# Substitutions in an antibody Fv against a bacterial DUF4920 domain-containing protein

Target sequence: MTSRNIAFMTGVLFFMLSGPVASQDWVDIKNPKELRALYSNKTFRSTYLGVPVVEHFRADGKGILISAELRTPCTWEVKGNDQVCVSDEKGTDCYKFQRNKKNREEYVRLRQGRPFMTILKVEDGVPEF

Starting Fv: VH: EVQLVQSGAEVKKPGSSVKVSCKASGGTFSEDGFSWVRQAPGQGLEWMGGIAPFFGAANYAQKFQGRVTITADESTSTAYMELSSLRSEDTAVYYCARIDQDQEPFSSWGQGTLVTVSS VL: NFMLTQPHSVSESPGKTVTISCTRSSGSITSSSIYWYQQRPGSAPTTVIYRNSNRPSGVPDRFSGSIDSSSNSASLTISGLKTEDEADYYCQSLDSSTSAWVFGGGTKLTVL

Backbone model:
Amino acid sequence: MTSRNIAFMTGVLFFMLSGPVASQDWVDIKNPKELRALYSNKTFRSTYLGVPVVEHFRADGKGILISAELRTPCTWEVKGNDQVCVSDEKGTDCYKFQRNKKNREEYVRLRQGRPFMTILKVEDGVPEF
Amino acid sequence: EVQLVQSGAEVKKPGSSVKVSCKASGGTFSEDGFSWVRQAPGQGLEWMGGIAPFFGAANYAQKFQGRVTITADESTSTAYMELSSLRSEDTAVYYCARIDQDQEPFSSWGQGTLVTVSS
Amino acid sequence: NFMLTQPHSVSESPGKTVTISCTRSSGSITSSSIYWYQQRPGSAPTTVIYRNSNRPSGVPDRFSGSIDSSSNSASLTISGLKTEDEADYYCQSLDSSTSAWVFGGGTKLTVL
Repeated sequence: MTSRNIAFMTGVLFFMLSGPVASQDWVDIKNPKELRALYSNKTFRSTYLGVPVVEHFRADGKGILISAELRTPCTWEVKGNDQVCVSDEKGTDCYKFQRNKKNREEYVRLRQGRPFMTILKVEDGVPEF
Repeated sequence: EVQLVQSGAEVKKPGSSVKVSCKASGGTFSEDGFSWVRQAPGQGLEWMGGIAPFFGAANYAQKFQGRVTITADESTSTAYMELSSLRSEDTAVYYCARIDQDQEPFSSWGQGTLVTVSS
Repeated sequence: NFMLTQPHSVSESPGKTVTISCTRSSGSITSSSIYWYQQRPGSAPTTVIYRNSNRPSGVPDRFSGSIDSSSNSASLTISGLKTEDEADYYCQSLDSSTSAWVFGGGTKLTVL
């Protein structure tokens, strides 16, 4: 039945692993200079669980998350070639990124391989409310 | 799998308020988002608002701003929607729905709560 | 701040193919992902397409989703139509400017 490698070459087992290969339109960001440019002096506007979230990241490695009245200071740092780690009072989370091949202003932020706090817009400088 | 169980049907008079509950089980309540969507008889789905319990922050559709309040009680894993100044056009089935940690909208739905507004 | 417009109803015979459109009134259809829900009478909606074109586990591969940037629309296509496909179908997307979820008006599919 499942001829190991040969079964994967047929169309049958493709459906068991995952949905459509949407990642073909996306490129992993594995360049630390590109990751620093994505964060340095930038504002991310996101939706998290149905509520708006604004994150600002300074070139000096400091940042802040803003949602409603919540204000959470953080720090950020590029780790290795492909991660940005963000630290606050609750701990550290590290993210990988993909960029859209056809729209370079469009990104996916991945936490442990899954989309996290999808970035809807990246703006230069501090957030305006 | 996350299950959402809502409070029972209600009949209300115009000008009053209704509060519908949505109890979640099988997930991590504080890490999920919860939205409220209503459907008037024979009509489409209409998003009302939602809450992220982790932030204690709610977001409301403009149409309902000022009349709807969405809250969450983490100790009971229950989200609430309260709609005030009820009118006959507020007669609808009210659904709660979950946004999971992967940000997938409306991945689980409650069974719905019929609210009838009549004199 | 945008609307998603769907035809009010569509009908087709068993075994045929039907396409339900979802047109965005302002801003680009590609600004946010499109989701499709099936709702049978008396039941809560269920997801049939997520993130434009992906099927959840248990949804038959005769359901497919697509995006057409030139017409600023999304489409749900159901091939090999079966009587159990008779339901209401809703498209849905995020308005990124307000973080509000927007549903299309819904389409009643009749399988004759």

The site centres on target Tyr48, Val51, Pro52, Leu65 and Leu70, a largely nonpolar strand surface bordered by loops carrying Leu49, Gly50 and Lys90. The starting Fv engages it mainly through heavy-chain CDR-H2. Numbering is sequential along each chain. All structures and outcomes are model predictions, untested by experiment. Each variant is built on and compared with the incumbent, the best design so far.

## CDR-H2 and its neighbours at the strand surface

Variant 1 combines heavy-chain Ser30Arg and Phe55Leu. Ser30 has no stable contact, while Phe55 rests against target Tyr48, Leu65 and Leu70. Relative to the start, the pair makes the Fv a much better predicted binder, and this becomes the incumbent. In a shifted pose, Leu55 meets target Tyr48, Val51, Val53 and Leu65, and Arg30 lies near the like-charged target Lys90. Broader nonpolar contact may help, but neither substitution is isolated.

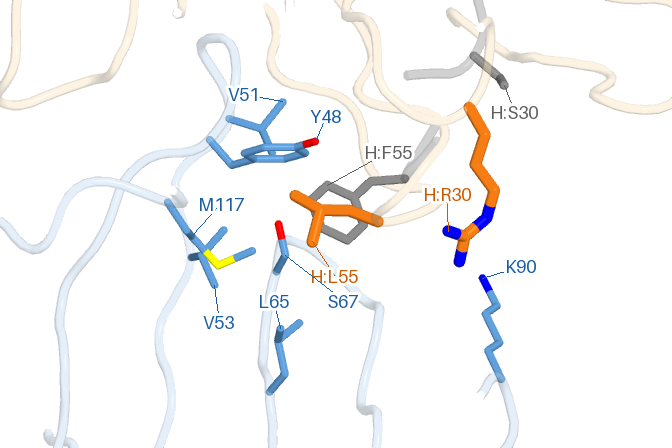
Heavy-chain Phe55Leu and Ser30Arg, old side chains gray and new orange, with target Tyr48, Val51, Leu65 and Lys90 in blue. In every panel, a dashed line is a polar contact in that particular model; a bond that most other predictions lack is treated as absent in the text.

Variant 2 carries heavy-chain Arg30Asp, Gly33Tyr and Leu55Met. Arg30 neighbours target Lys90, Gly33 grazes target Leu49, and Leu55 covers the strands. The predicted outcome is a large loss of binding. No reliable pose emerges, so contacts cannot explain it.

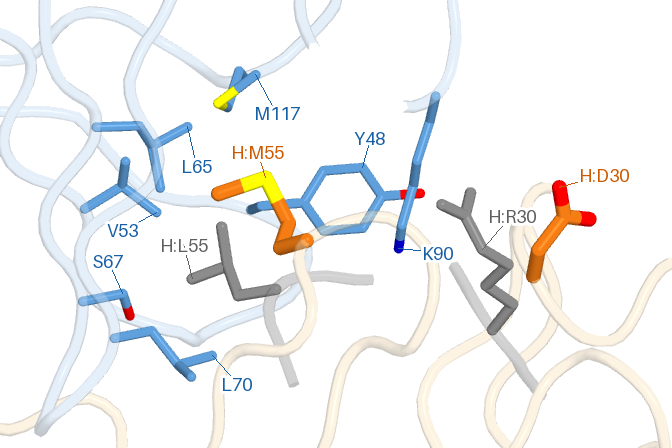
Heavy-chain Leu55Met and Arg30Asp with target Tyr48, Leu65 and Lys90.

Variant 3 introduces heavy-chain Gly33Asp and Ala57Phe with light-chain Ser96Arg. Ala57 sits against target Ser67, while Gly33 and Ser96 skim target Leu49 and Leu120, respectively. With these substitutions, the Fv is expected to bind far worse. Its placement is uncertain; crowding is possible, since three small residues all grow.

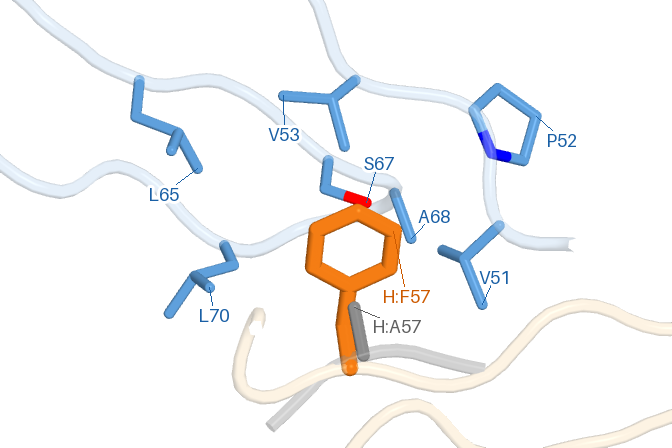
Heavy-chain Ala57Phe, overlaid on the incumbent's pose, with target Ser67, Ala68 and Leu70.

Variant 4 makes heavy-chain Arg30His, near target Lys90, and Leu55Asp, where leucine contacts target Tyr48, Val51, Val53 and Leu65. The Fv becomes a much poorer predicted binder, with no dependable pose. Burying a carboxylate on this nonpolar patch would plausibly be costly, although His30 may contribute.

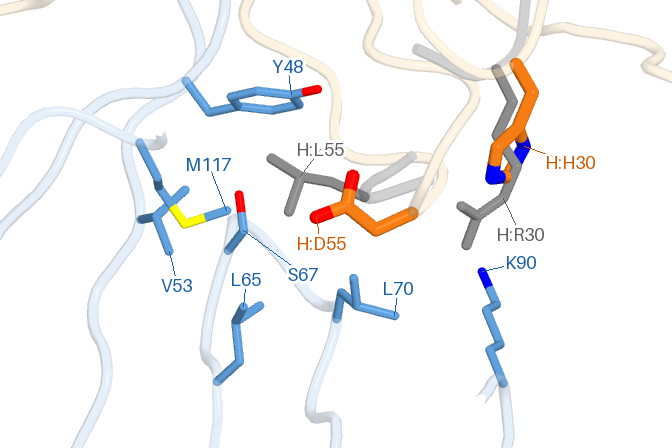
Heavy-chain Leu55Asp and Arg30His, overlaid on the incumbent's pose, with target Tyr48, Leu65 and Lys90.

Variant 5 pairs heavy-chain Asn59Met with light-chain Thr98Leu. Asn59 hydrogen-bonds to the target Gly50 backbone and lies against target Val51 and Pro52; Thr98 brushes that proline. The computed result is a large drop in binding. The complex cannot be modelled confidently, but methionine lacks the amide that makes the hydrogen bond, a possible cause.

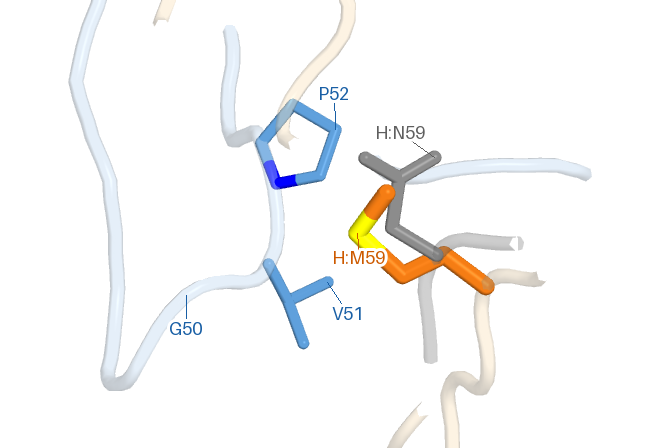
Heavy-chain Asn59Met with target Gly50, Val51 and Pro52.

Variant 6 comprises heavy-chain Gly33Phe, Ile51Leu and Gln103His. The original contacts are faint: Gly33 with target Leu49, Ile51 with target Val51, and Gln103 with target Leu49, Met117 and Thr118. If these changes are made, binding is predicted to be far weaker. No trustworthy pose results. Position 33 may have little room, though its tyrosine, aspartate and phenylalanine replacements all accompany other changes.

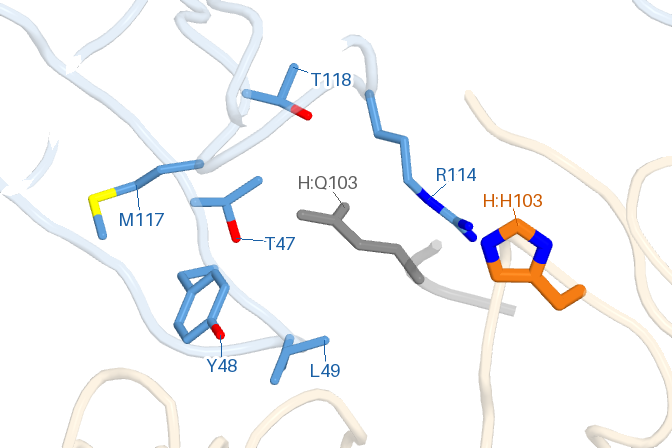
Heavy-chain Gln103His, overlaid on the incumbent's pose, with target Leu49, Met117 and Thr118.

## The heavy-chain loops around target Tyr48 and Arg111

Variant 7 joins heavy-chain Leu55Phe and Glu104Lys. Leu55 occupies the patch around target Tyr48, whereas Glu104 has no persistent partner. Relative to the incumbent, this is a much poorer modelled binder. The pose shifts, with Phe55 reaching target Tyr48, Leu65, Phe116 and Met117, and heavy-chain Arg30 approaching target Arg111. Lys104 makes no lasting contact. Added positive charge may be unfavourable, but the contacts do not settle the cause.

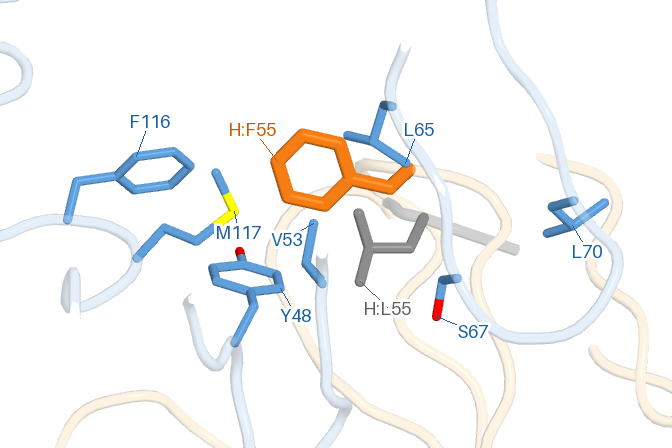
Heavy-chain Leu55Phe with target Tyr48, Leu65, Phe116 and Met117.

Variant 8 combines heavy-chain Glu31Asp, Leu55Phe and Asp100Thr. Glu31 forms a salt bridge with target Arg111, Leu55 lies on the strands, and Asp100 grazes target Leu49. The outcome is a predicted gain in binding, and all three carry forward. In an adjusted pose, Asp31 keeps the bridge and adds a backbone hydrogen bond to target Tyr48. Phe55 spans target Tyr48, Val53, Leu65, Phe116 and Met117, Thr100 remains peripheral, and heavy-chain Arg30 pairs with target Asp93. Since variant 7 also contains Phe55, the accompanying substitutions probably decide the difference.

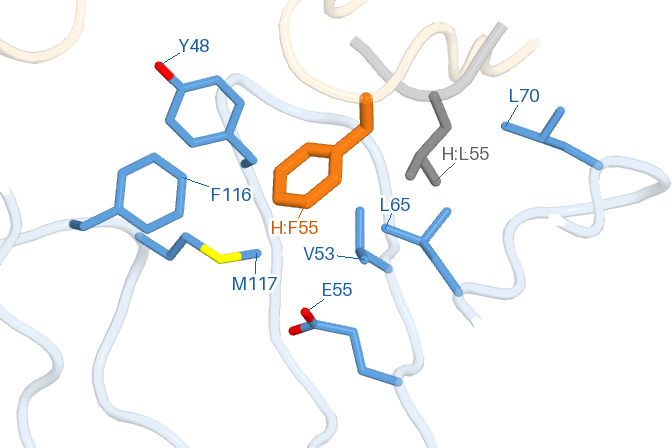
Heavy-chain Leu55Phe with target Tyr48, Val53, Leu65, Phe116 and Met117.

Variant 9 applies heavy-chain Asp31Glu alone, at the residue linking target Tyr48 and Arg111. With this reversal, the Fv is expected to bind much worse. The backbone hydrogen bond survives, but the pose moves and the salt bridge disappears. Glutamate does reach target Arg111 in variant 1, so the shorter aspartate seems to suit this particular geometry.

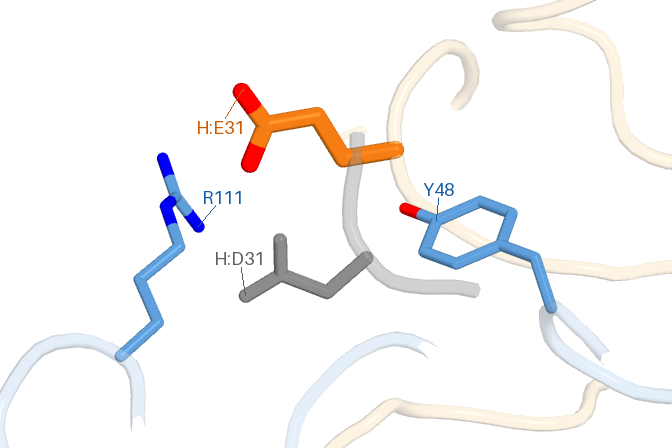
Heavy-chain Asp31Glu with target Tyr48 and Arg111.

Variant 10 carries heavy-chain Asp32Gln and Gln101Glu. Asp32 skims target Leu49; Gln101 contacts target Tyr48 and Leu49 and hydrogen-bonds to the target Pro115 backbone. The pair yields a far poorer predicted binder than the incumbent. Gln32 stays marginal, while Glu101 trades those contacts for a salt bridge with target Arg114. The Fv shifts, losing its bridge to target Asp93 and hydrogen bond to target Tyr48. One new ion pair apparently cannot compensate.

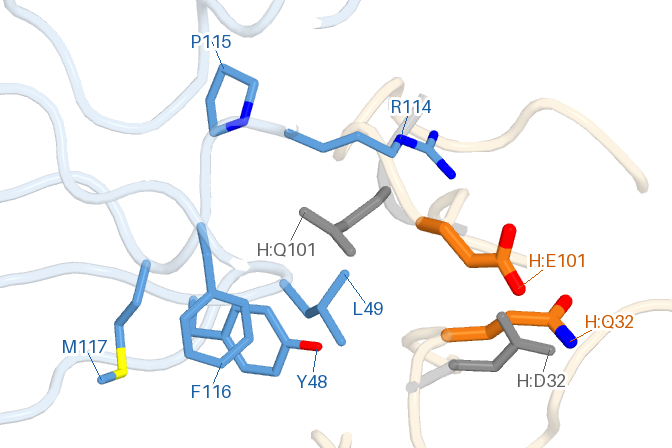
Heavy-chain Gln101Glu and Asp32Gln with target Tyr48, Leu49, Arg114 and Pro115.

Variant 11 introduces heavy-chain Phe54Asn and Gly56Ala. Phe54 nestles against target Asp93, Arg111 and Phe116, and Gly56 lightly meets target Leu70 and Lys90. The modelled outcome is a large loss of binding. In the altered pose, Asn54 only brushes target Tyr48 and Ala56 has no stable partner. Lost aromatic packing is a likely cause, though replacing glycine may also strain the loop.

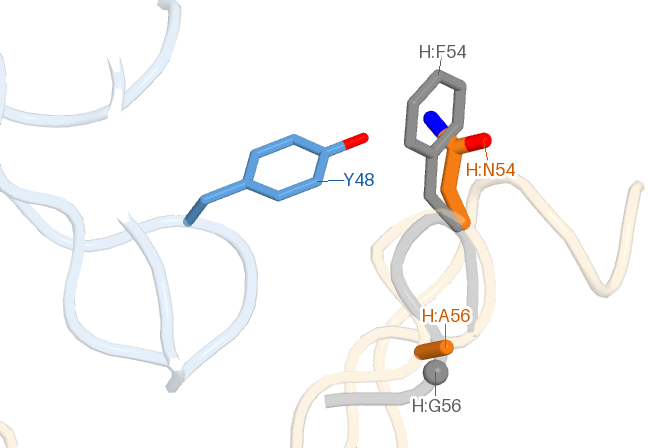
Heavy-chain Phe54Asn and Gly56Ala with target Tyr48, the incumbent overlaid on the new pose.

Variant 12 makes heavy-chain Arg30Ser and Phe54Ile, replacing two residues that engage target Asp93 beside Arg111. If both are made, the Fv is predicted to bind much worse. Ser30 lacks a partner, Ile54 moves onto target Tyr48, and heavy-chain Asp31 loses both polar interactions as the pose shifts. Positions 30, 31 and 54 may therefore support one another.

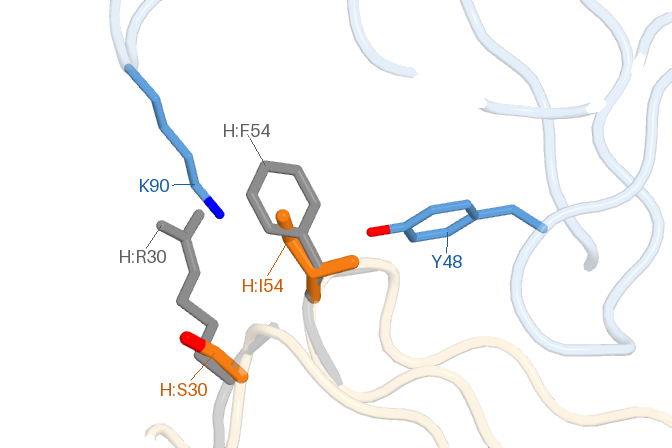
Heavy-chain Phe54Ile and Arg30Ser with target Tyr48 and Lys90, the incumbent overlaid on the new pose.

Variant 13 pairs heavy-chain Arg30Tyr with light-chain Tyr50Ala. Arg30 bridges to target Asp93, while the framework Tyr50 has no steady contact. Against the incumbent, this is a much weaker computed binder. It adopts a different pose, with neither new residue engaged. The missing salt bridge could be responsible, as could lost support within the Fv.

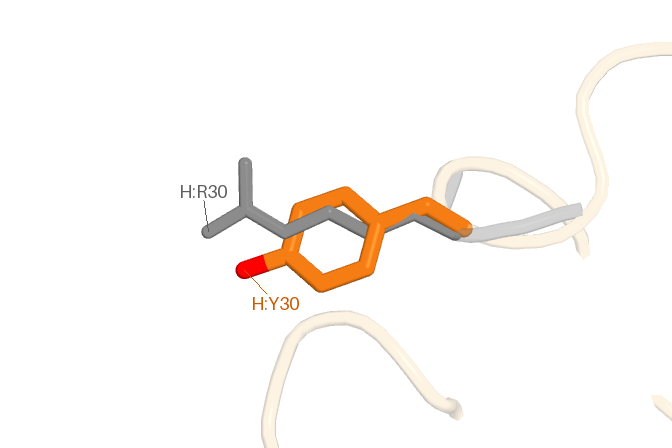
Heavy-chain Arg30Tyr, the incumbent overlaid on the new pose, with no target residue close enough to draw.

Variant 14 combines heavy-chain Asp31Phe and Ala52Ile with light-chain Ser99Ile. Asp31 engages target Tyr48 and Arg111, Ala52 target Tyr48 and Val51, and Ser99 target Pro52. The result is a steep fall in predicted binding. Phe31 retains the backbone hydrogen bond and leans on target Arg111 and Phe116; Ile52 meets target Tyr48 and Leu49, and Ile99 target Val51 and Pro52. However, position 31 loses its salt bridge, and heavy-chain Phe54 shifts off target Asp93 and Arg111. The added bulk may displace better interactions.

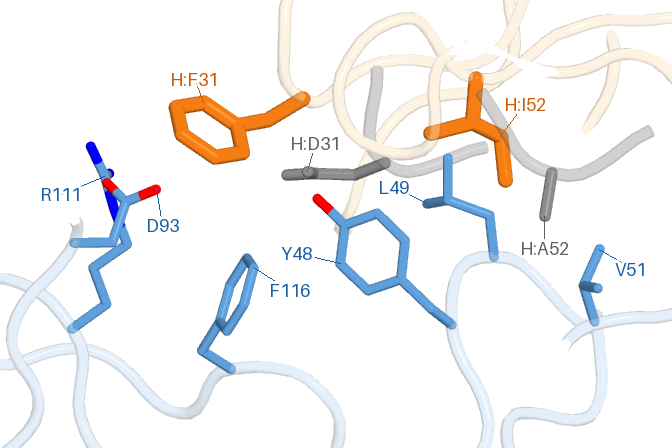
Heavy-chain Asp31Phe and Ala52Ile with target Tyr48, Leu49, Arg111 and Phe116.

## CDR-H3 at the edge of the site

Variant 15 makes heavy-chain Pro105Gly, at a residue without persistent target contact. With this substitution, the Fv is expected to bind better, and it becomes the incumbent. The pose shifts, but Gly105 is likewise unengaged, so contacts do not explain the gain. A freer backbone may let CDR-H3 settle more favourably.

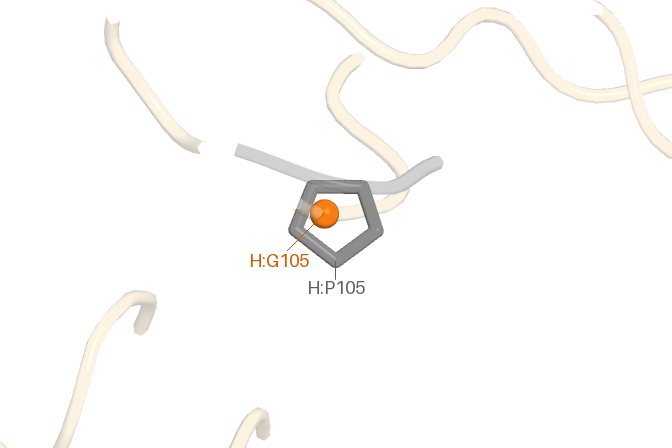
Heavy-chain Pro105Gly, with no target residue close enough to draw.

Variant 16 makes heavy-chain Glu104Leu, also at a residue without a stable partner. The Fv is predicted to be a roughly equivalent binder, and the incumbent stays. Leu104 merely grazes target Leu49, probably burying too little surface to matter.

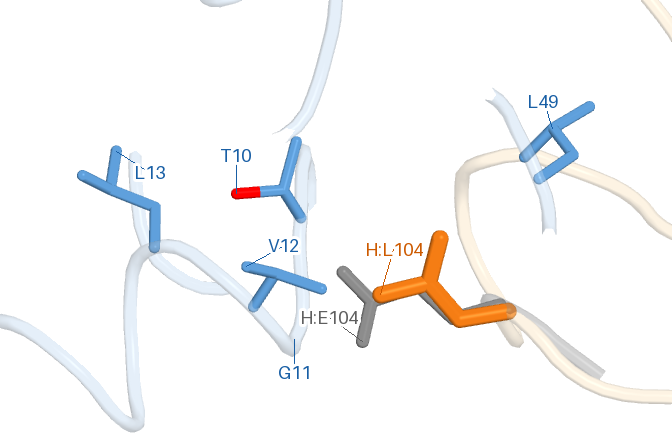
Heavy-chain Glu104Leu with target Val12, Leu13 and Leu49.

## The assembled interface

The best design is variant 15, carrying heavy-chain Ser30Arg, Glu31Asp, Asp100Thr and Pro105Gly, with position 55 back at phenylalanine. It is predicted to bind far better than the start, through a confidently modelled interface.

Final Fv: VH: EVQLVQSGAEVKKPGSSVKVSCKASGGTFRDDGFSWVRQAPGQGLEWMGGIAPFFGAANYAQKFQGRVTITADESTSTAYMELSSLRSEDTAVYYCARITQDQEGFSSWGQGTLVTVSS VL: NFMLTQPHSVSESPGKTVTISCTRSSGSITSSSIYWYQQRPGSAPTTVIYRNSNRPSGVPDRFSGSIDSSSNSASLTISGLKTEDEADYYCQSLDSSTSAWVFGGGTKLTVL

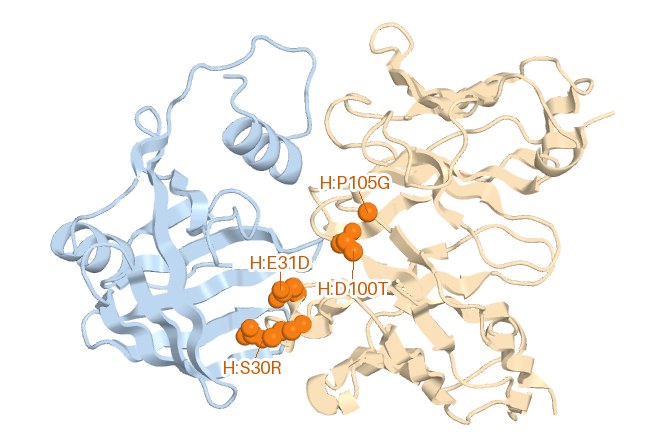
The final complex, target pale blue and Fv pale orange, with side chains differing from the start as orange spheres.

The predictions favour a nonpolar centre with precisely placed polar partners around it. Heavy-chain Phe55 covers target Tyr48, Val53, Leu65, Phe116 and Met117, although leucine serves in an earlier background. Aromatic heavy-chain Phe54 lies against target Asp93, Arg111 and Phe116. Nearby, the preferred heavy-chain residues are arginine at 30 for target Asp93, aspartate at 31 for target Arg111, and asparagine at 59 for the target Gly50 backbone. In CDR-H3, the models favour keeping neutral Gln101 and placing glycine at 105.

Of these preferences, only Asp31 and Gly105 rest on single substitutions. The combined variants argue more tentatively against bulk at heavy-chain 31, 33, 52 and 57, negative charge at 55 or 101, lysine at 104, and removal of the ring at 54.